User: The target is an outer membrane protein assembly factor BamE domain-containing protein from Pseudomonadota: MKLFGMTLLLAGLLGACTPSAGVLEPGKSALPQVLAQMGQPSMVWAGENGALLMEFAHTPPGHENFMARIGADGVLISLQQVLTEENAALIKEGMSRDQVRQTLGRPARVDAATSGRSGEQWHWPLDGARPPVWQLDVQFGASGTVMDVHRSRTQPGTRS

The starting binder is a nanobody: QVQLVESGGGSVQAGGSLRLSCVASGDTSSTYYIGWFRQAPGKEREGVAALFLISGGTYYADSVKGRFTVSLDNAKNTVYLQMNSLKPEDTALYYCAALVLRRVSGGVLRLDEYWGQGTQVTVSA

Co-folded model of the target and the binder:
């Protein structure tokens, strides 16, 4: 018996010339069509009243994260590339891990807590260069909420 | 685990009707949708109809709207596909599939997909 995931991989390849989001229509496309086009989500959160928020992450190694909002009726409400400068500016102290991830999508790198840092540090590329020139860095505290947000060059210590 | 067993396939003349059944068993408590897919020889699998269990809403592919009806019998854990006004192009292997949401922690969910073995529908001209 063939798995549903194998079919999604083939559909994703057929859409490789354009962003997968361009084939889906908010208000019309149903969840089975979204999954066929976008593949397996990297994360799913429950929304209000049976709605779903689905992350389709391309980081790493890419610089794009897509968020699909699915209504309780199974119809696509919106599909957006969320790893943007506008969204990076929304990250504030006190936000939870889920709030940060729902805003920007999956981080490209997670550094675990150390003796000198009580919480994780998350990183996203801020550009599409290979390797990226700039990244967003989010430091979480021991409570799991954002303590600090800053931007850095991806090759620290070389020059500014 | 969820098991899905389709039945009701067969051969019929164009213009005829068939009713497919999909019996679900196992841990079905968090099913988001259960639906029907079909695959004709040499073609990709396509969604035909689905029932979204939280909203009670339905989905139909444009090619079957007005001819096919999906319904649920909760007492029997059975989803039906009533297929009317059948055409030769409806000939395919029909699959029942379920998408189940599993709670992982807090508001985070995991999607589990389950598929039946399929039941053949053949519509002769």
């Amino acid at each position: 018996m063939k798995l549903f995931g194998m079919t999604l991989l083939l559909a994703g390849l057929l859409g490789a010339c354009t962003p997968s989001a361009g084939v889906l229509e908010p208000g019309k496309s149903a969840l089975p069509q979204v999954l066929a086009q976008m593949g397996q989500p990297s994360m799913v959160w429950a929304g209000e009243n049976g709605a779903l928020l689905m992350e389709f992450a391309h980081t790493p190694p890419g610089h794009e994260n897509f968020m699909a909002r699915i209504g309780a009726d199974g119809v696509l409400i919106s599909l957006q590339q969320v790893l943007t400068e506008e969204n990076a500016a929304l990250i504030k102290e006190g936000m939870s891990r889920d709030q940060v991830r729902q805003t920007l999508g999956r981080p490209a790198r997670v550094d675990a807590a150390t003796s000198g840092r009580s919480g994780e540090q998350w990183h996203w590329p801020l550009d599409g260069a290979r390797p990226p020139v700039w990244q967003l860095d989010v430091q979480f505290g021991a409570s799991g909420t954002v303590m600090d947000v800053h931007r850095s060059r991806t090759q620290p210590g070389t020059r500014s | 685990q969820v098991q899905l067993v389709e039945s009701g396939g067969g051969s019929v003349q164009a213009g005829g009707s068939l009713r497919l059944s999909c019996v679900a068993s196992g841990d079905t408590s968090s099913t988001y949708y259960i639906g029907w897919f079909r695959q004709a020889p040499g073609k990709e699998r396509e969604g035909v109809a689905a029932l979204f269990l939280i909203s009670g809403g339905t989905y139909y592919a444009d090619s079957v709207k007005g001819r096919f009806t999906v319904s649920l019998d909760n007492a029997k854990n059975t989803v039906y596909l009533q297929m009317n006004s059948l055409k030769p192009e409806d000939t395919a292997l029909y699959y029942c599939a379920a998408l189940v949401l599993r709670r992982v922690s807090g508001g985070v969910l995991r999607l589990d997909e389950y598929w039946g073995q399929g039941t053949q529908v053949t519509v002769s001209a």

Where do they meet?

Model: The site includes a helical patch around target Leu31, Pro32 and Leu35, strands carrying Val44 to Ala46 and Leu52, and a loop from Gly71 to Gly74. The binder's CDR1 covers target Leu31, CDR2 reaches the loop, and CDR3 pairs its backbone with target Val44 and Ala46. Numbering is sequential along each chain, with no antibody scheme. All structures and outcomes here are computed predictions, untested by experiment.

User: What does editing binder isoleucine 54 to asparagine do? This CDR2 residue has no stable contact with the target.

Model: Predicted affinity rises, and this candidate becomes the template, the design on which further edits are made. Asn54 finds no stable partner either, while binder Phe52 and Ser55 lose touch with target Asp73. The contacts do not explain the gain.

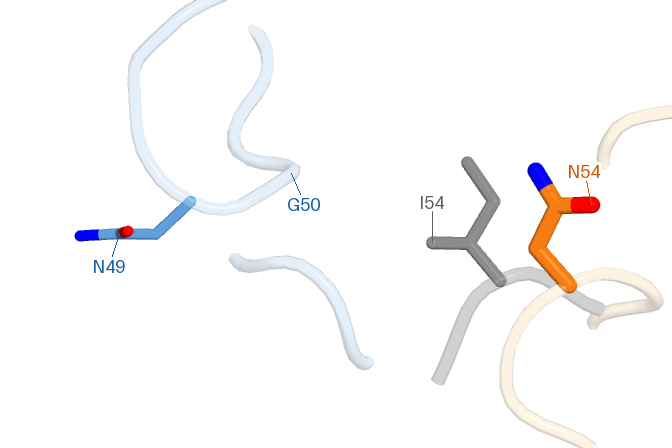
Isoleucine 54 to asparagine, with the old side chain gray, the new one orange, and target Asn49 and Gly50 blue. The close-ups each come from a single predicted structure, whose polar contacts are dashed; only those that persist from model to model count as bonds in the text.

User: In CDR1, Tyr32 rests against target Leu31 and Leu52. What about tyrosine 32 to phenylalanine?

Model: Predicted affinity falls sharply. Phe32 touches both leucines, but the binder shifts and its Leu111 leaves target Val44. The hydroxyl may help set the pose in this particular template.

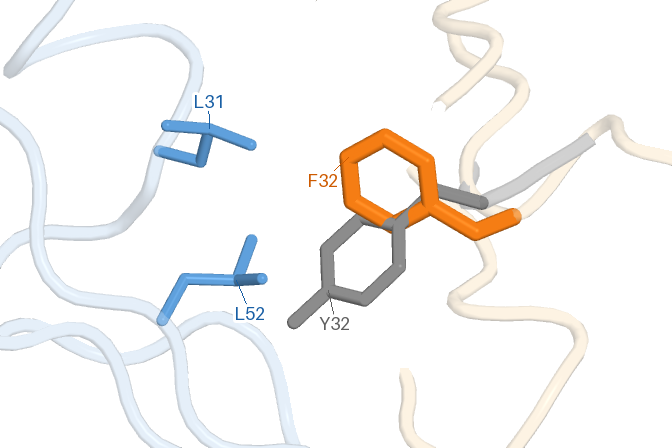
Tyrosine 32 to phenylalanine beside target Leu31 and Leu52, with the old binder overlaid on the new pose.

User: And tyrosine 59 to leucine with valine 108 to methionine? Tyr59 contacts target Ala30 and hydrogen-bonds to Gln33; Val108 grazes target Met43, Val44, Trp45 and Asp98.

Model: There is a large fall in predicted affinity. Met108 settles against target Met43 and Trp45, but Leu59 keeps only Ala30, and the pose moves. Losing the tyrosine's reach may matter, though the two effects cannot be separated.

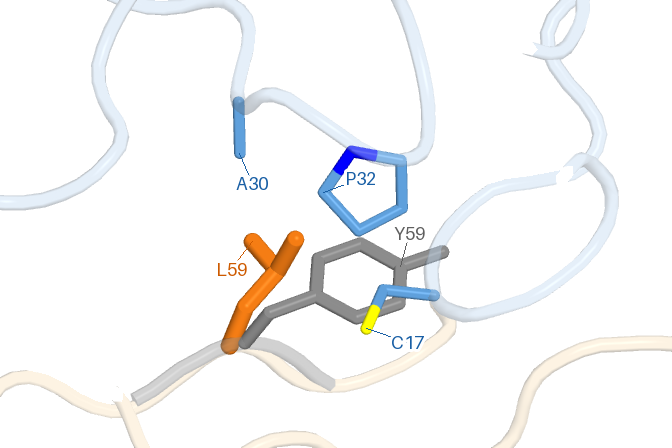
Tyrosine 59 to leucine near target Ala30 and Pro32, with the old binder overlaid on the new pose.

User: Phe52 lies against target Pro32 and Gly74, and Glu113 hydrogen-bonds to target Gln40. What follows from phenylalanine 52 to arginine plus glutamate 113 to leucine?

Model: Predicted affinity falls. In a shifted pose, Arg52 bonds to the backbone of target Ala72 and touches Asp73, while Leu113 only brushes Gln40. The new contacts apparently do not repay the lost ring and glutamate bond.

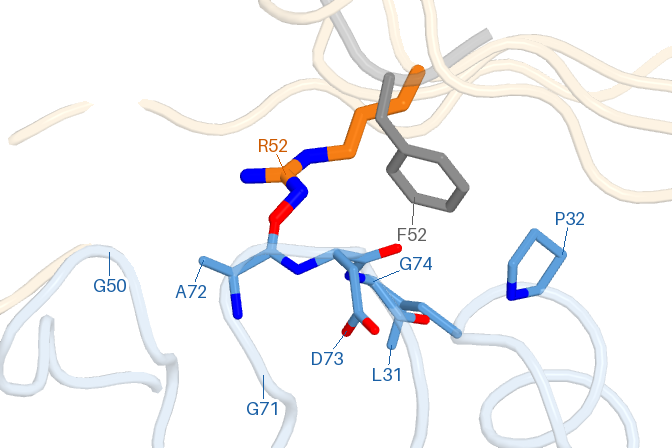
Phenylalanine 52 to arginine among target Pro32, Ala72, Asp73 and Gly74.

User: How about tyrosine 32 to tryptophan with leucine 111 to phenylalanine? Tyr32 meets target Leu31 and Leu52; Leu111, in CDR3, meets target Leu35, Pro41 and Val44.

Model: This candidate's predicted affinity falls. Trp32 adds target Ala72 and Gly74, but Phe111 sits against Gln40 and Pro41, and both it and binder Leu99 are off target Leu35. Either larger ring could be a poor fit.

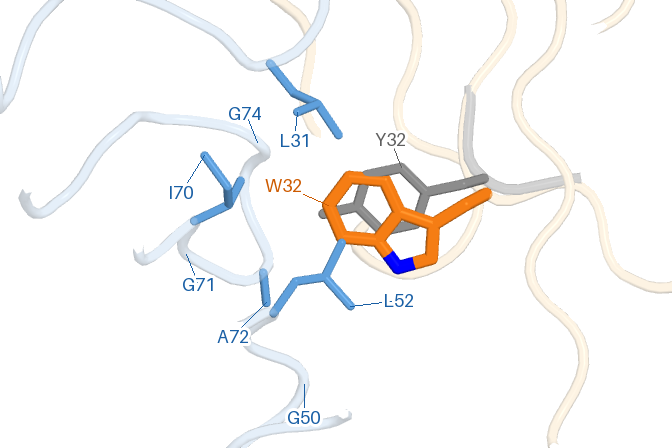
Tyrosine 32 to tryptophan with target Leu31, Leu52, Ala72 and Gly74.

User: Take glycine 57 to alanine with leucine 111 to methionine. Gly57 has no lasting contact, and Leu111 touches target Leu35, Pro41 and Val44.

Model: Predicted affinity rises, so both edits join Asn54 in the template. Ala57 reaches target Asp73, and Met111 retains Leu35 and Pro41. The added methyl may fill a small gap, and flexible methionine may suit the hydrophobic surface, but neither earns the credit alone.

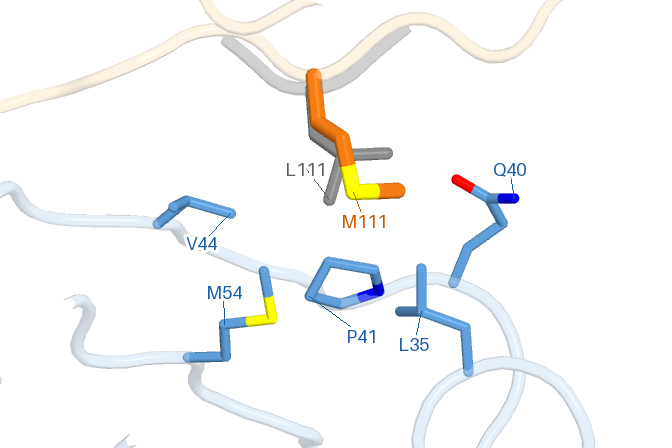
Leucine 111 to methionine near target Leu35, Pro41 and Val44.

User: Gly107 shares a backbone hydrogen bond with target Ala46. What does glycine 107 to threonine do?

Model: Predicted affinity is about level, and the template keeps glycine. Thr107 preserves the bond and adds packing against Ala46. A bond between backbones needs no particular side chain, which may explain the tolerance.

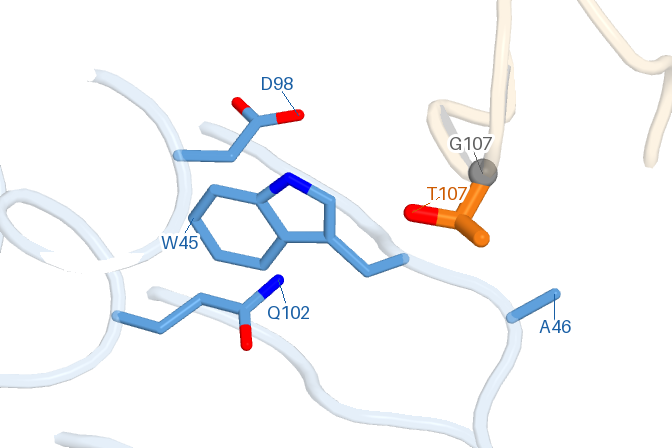
Glycine 107 to threonine beside target Trp45 and Ala46.

User: What about phenylalanine 52 to tryptophan and leucine 101 to methionine? Phe52 now touches target Leu31, Asp73 and Gly74, and Leu101 touches target Leu52.

Model: Together they make predicted affinity fall. Trp52 contacts target Pro32 and Gly74 instead, and Met101 merely skims target Leu52 and Met54. Looser packing on either target leucine could be responsible.

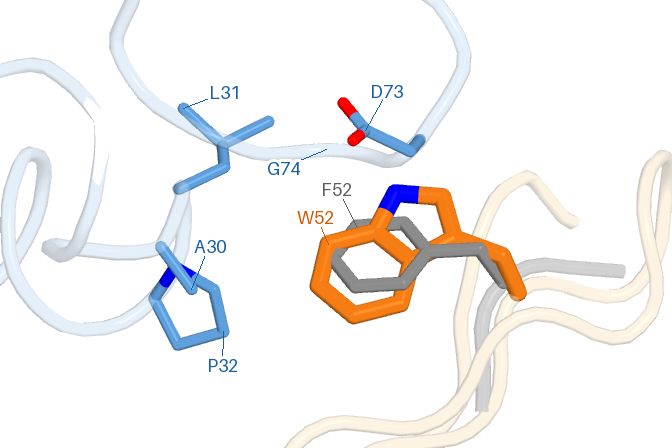
Phenylalanine 52 to tryptophan with target Leu31, Pro32, Asp73 and Gly74.

User: Leu109 lies along target Val44, Trp45 and Ala46, with a backbone bond to Val44. How does leucine 109 to valine fare?

Model: Predicted affinity falls. Val109 keeps the bond and the same neighbors, so the contacts offer no explanation. Its shorter side chain may cover the strand less fully.

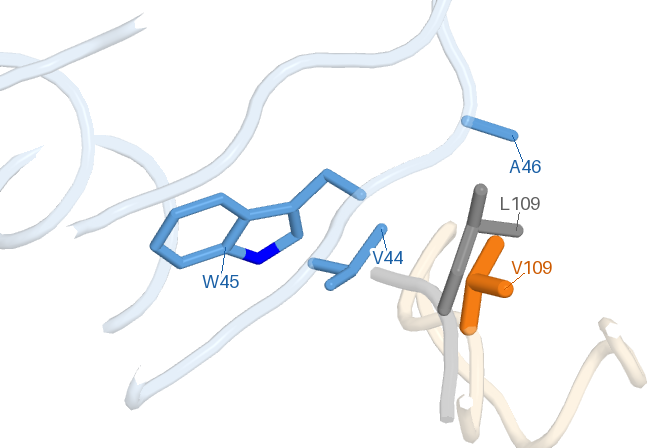
Leucine 109 to valine along target Val44 to Ala46, with the old binder overlaid on the new pose.

User: And methionine 111 to tryptophan, where the methionine touches target Leu35 and Pro41?

Model: The edit brings a fall in predicted affinity. Trp111 meets target Gln40, Pro41 and Val44 but misses Leu35, which binder Leu99 also loses. This echoes Phe111, suggesting that rigid rings here disturb the packing around target Leu35.

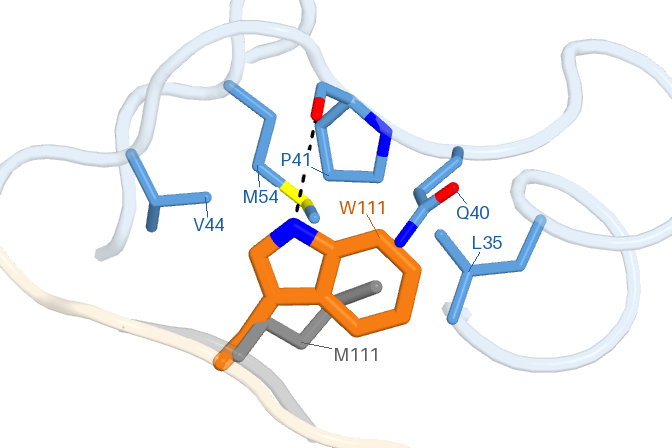
Methionine 111 to tryptophan among target Leu35, Gln40, Pro41 and Val44.

User: Suppose tyrosine 32 to phenylalanine comes with tyrosine 33 to glutamate. Both tyrosines touch target Leu31; Tyr32 also meets target Leu52, and Tyr33 target Pro32.

Model: Predicted affinity hardly changes, and the template stands. The binder repositions: Phe32 adds target Ala72, Glu33 keeps only Pro32, and binder Ser55 bonds to the Ala72 backbone. Those gains may compensate, so the cost of Phe32 seems to depend on the surrounding sequence.

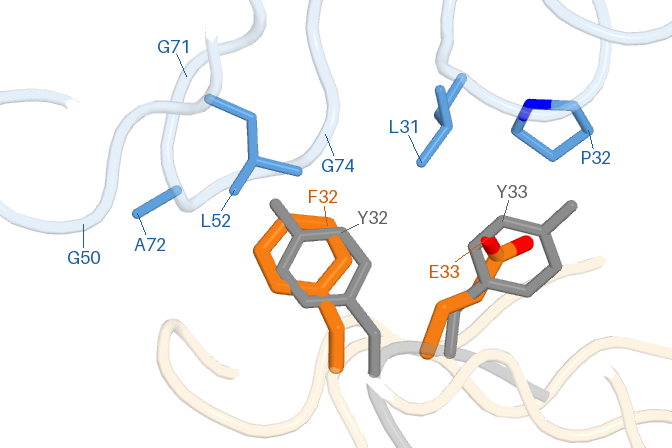
Tyrosine 32 to phenylalanine and tyrosine 33 to glutamate near target Leu31, Pro32, Leu52 and Ala72.

User: What if tyrosine 33 to glutamate accompanies glycine 107 to threonine? Tyr33 covers target Leu31 and Pro32, and Gly107 bonds to target Ala46.

Model: Predicted affinity holds roughly steady, and neither edit is kept. Glu33 gives up target Leu31, Thr107 both bonds to and leans on Ala46, and binder Val108 gains target Met43. Since Thr107 alone is neutral, Glu33 appears tolerated too.

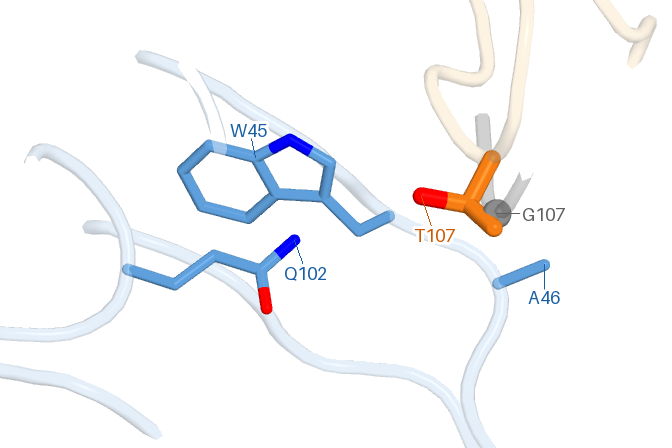
Glycine 107 to threonine near target Trp45, Ala46 and Gln102.

User: Consider phenylalanine 52 to leucine with valine 108 to threonine. Phe52 spans target Leu31, Asp73 and Gly74; Val108 grazes target Met43 to Trp45 and Asp98.

Model: Here predicted affinity falls. Leu52 retains only target Gly74, binder Ala57 loses Asp73, and binder Tyr59 turns toward that loop. Thr108 stays marginal, making the lost ring the likelier cause, though it is not isolated.

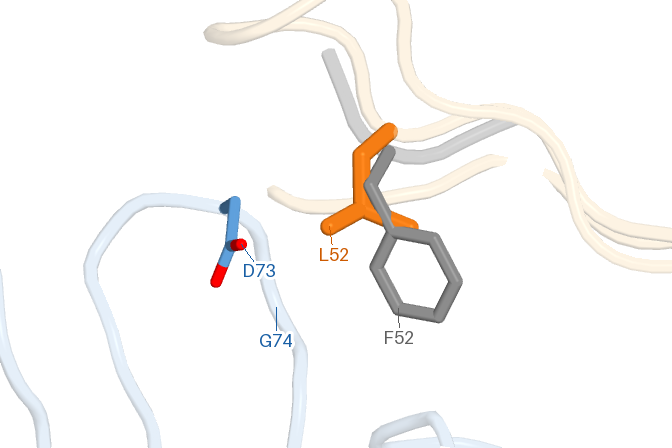
Phenylalanine 52 to leucine by target Asp73 and Gly74, with the old binder overlaid on the new pose.

User: What of tyrosine 32 to aspartate and leucine 109 to serine? Tyr32 sits on target Leu31 and Leu52, and Leu109 on target Val44 to Ala46.

Model: Predicted affinity falls steeply. The binder cannot be placed reliably, so its new contacts are unknown. Small polar residues probably remove hydrophobic packing from both patches at once.

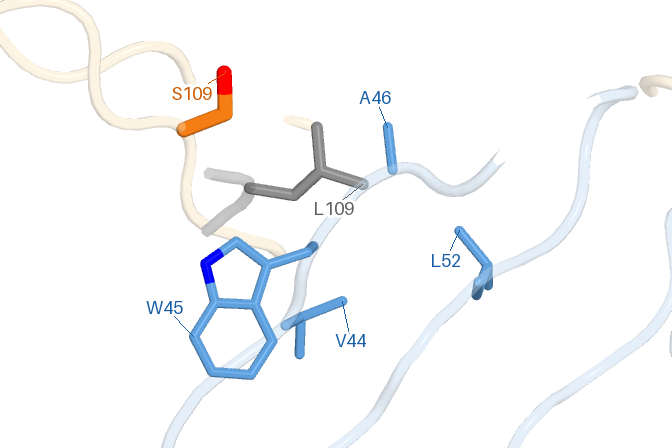
Leucine 109 to serine near target Val44 to Ala46, with the candidate overlaid on the template's pose.

User: How does tyrosine 33 to isoleucine do, given the ring's contacts with target Leu31 and Pro32?

Model: The fall in predicted affinity is large. Ile33 touches both, but the pose changes and binder Phe37 loses target Pro32. Because glutamate seems tolerated here, isoleucine's branching next to the backbone may matter more than the missing ring.

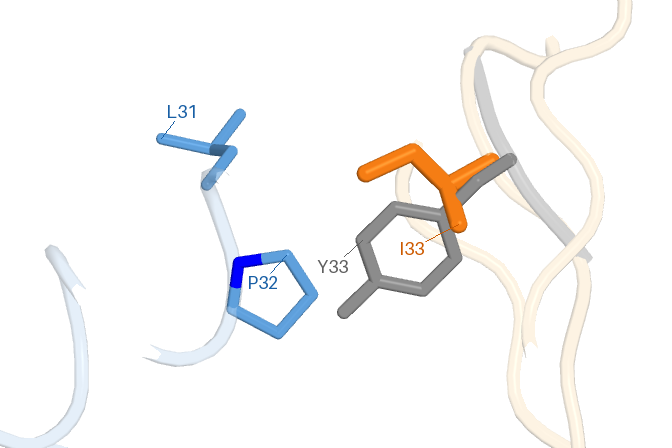
Tyrosine 33 to isoleucine at target Leu31 and Pro32, with the old binder overlaid on the new pose.

User: And tyrosine 32 to isoleucine with methionine 111 to leucine? Tyr32 contacts target Leu31 and Leu52, and Met111 target Leu35 and Pro41.

Model: Predicted affinity falls a long way. Ile32 scarcely reaches its two leucines, Leu111 keeps only target Leu35, and the displaced binder loses contacts through its Tyr33, Phe37 and Ala57. Isoleucine may be too short, although undoing Met111 could contribute.

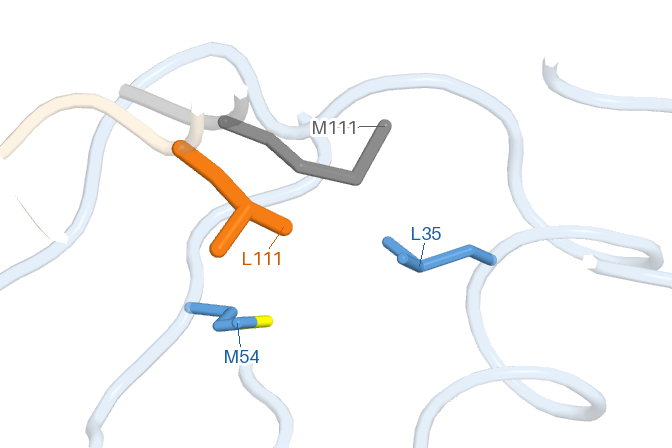
Methionine 111 to leucine near target Leu35 and Met54, with the old binder overlaid on the new pose.

User: Ala57 touches target Asp73, while Tyr59 meets target Ala30 and bonds to Gln33. What about alanine 57 to lysine with tyrosine 59 to phenylalanine?

Model: Predicted affinity stays about the same, leaving the template unchanged. Lys57 forms a salt bridge with target Asp73, while Phe59 keeps Ala30 but loses Gln33. The effects may cancel, or both may be small.

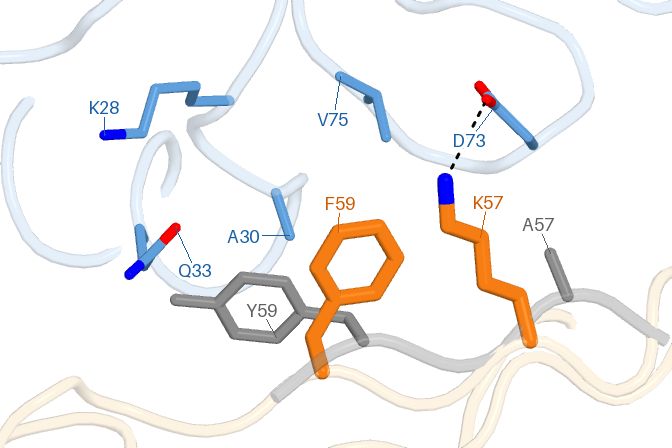
Alanine 57 to lysine and tyrosine 59 to phenylalanine with target Ala30, Gln33 and Asp73.

User: What happens with tyrosine 59 to arginine and leucine 101 to proline? Tyr59 engages target Ala30 and Gln33, and Leu101 target Leu52.

Model: Predicted affinity falls heavily. Arg59 retains only target Ala30, Pro101 has no stable partner, and the binder moves, shedding contacts with target Leu31, Pro32 and Leu35. Proline may distort CDR3, but the lost tyrosine could also matter.

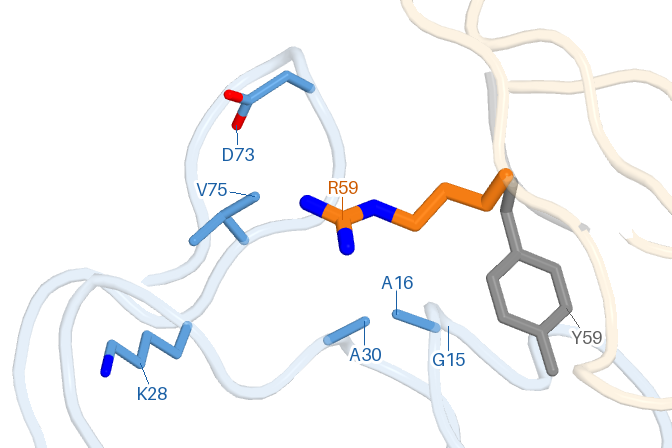
Tyrosine 59 to arginine near target Lys28, Ala30 and Asp73, with the old binder overlaid on the new pose.

User: Which design comes out best overall?

Model: It is the template carrying isoleucine 54 to asparagine, glycine 57 to alanine and leucine 111 to methionine. Its predicted affinity exceeds that of the starting binder, and its interface is modelled with confidence.

Its sequence is: QVQLVESGGGSVQAGGSLRLSCVASGDTSSTYYIGWFRQAPGKEREGVAALFLNSGATYYADSVKGRFTVSLDNAKNTVYLQMNSLKPEDTALYYCAALVLRRVSGGVLRMDEYWGQGTQVTVSA

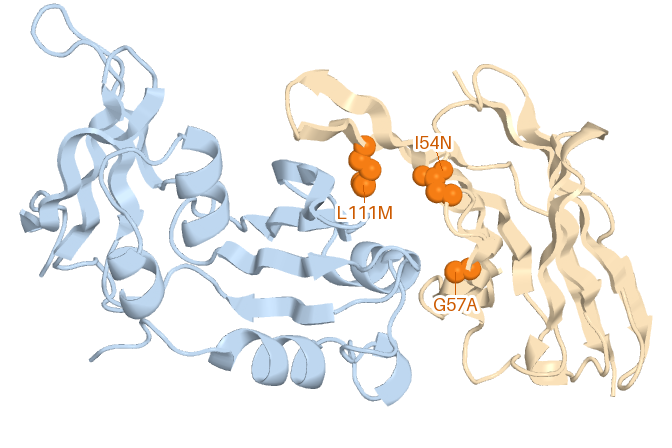
The final complex, with the target pale blue, the binder pale orange, and side chains that differ from the start as orange spheres.

User: What does this target want from a binder?

Model: The predictions favor hydrophobic cover for target Leu31, Pro32, Leu35 and Leu52, supplied by binder Tyr32, Tyr33, Phe37, Phe52, Leu99 and Leu101. Tyrosine is the most dependable choice at 32 and phenylalanine at 52, though the latter is replaced only in paired edits. Further along CDR3, they favor backbone pairing through 107 and 109, leucine's length at 109, and a flexible hydrophobic chain such as methionine at 111.

Around that core, binder Tyr59 and Glu113 hydrogen-bond to target Gln33 and Gln40, and binder Asp62 forms a salt bridge with target Lys28. Asparagine is favored at binder position 54 for unclear reasons, and alanine at 57 fits beside target Asp73. Glu33 and Thr107 appear acceptable in the binder, without predicted benefit.

The predictions argue against isoleucine at 33, valine at 109 and aromatic rings at 111. Less directly, paired edits warn against nonaromatic residues at 32 or 59, proline at 101, and serine at 109.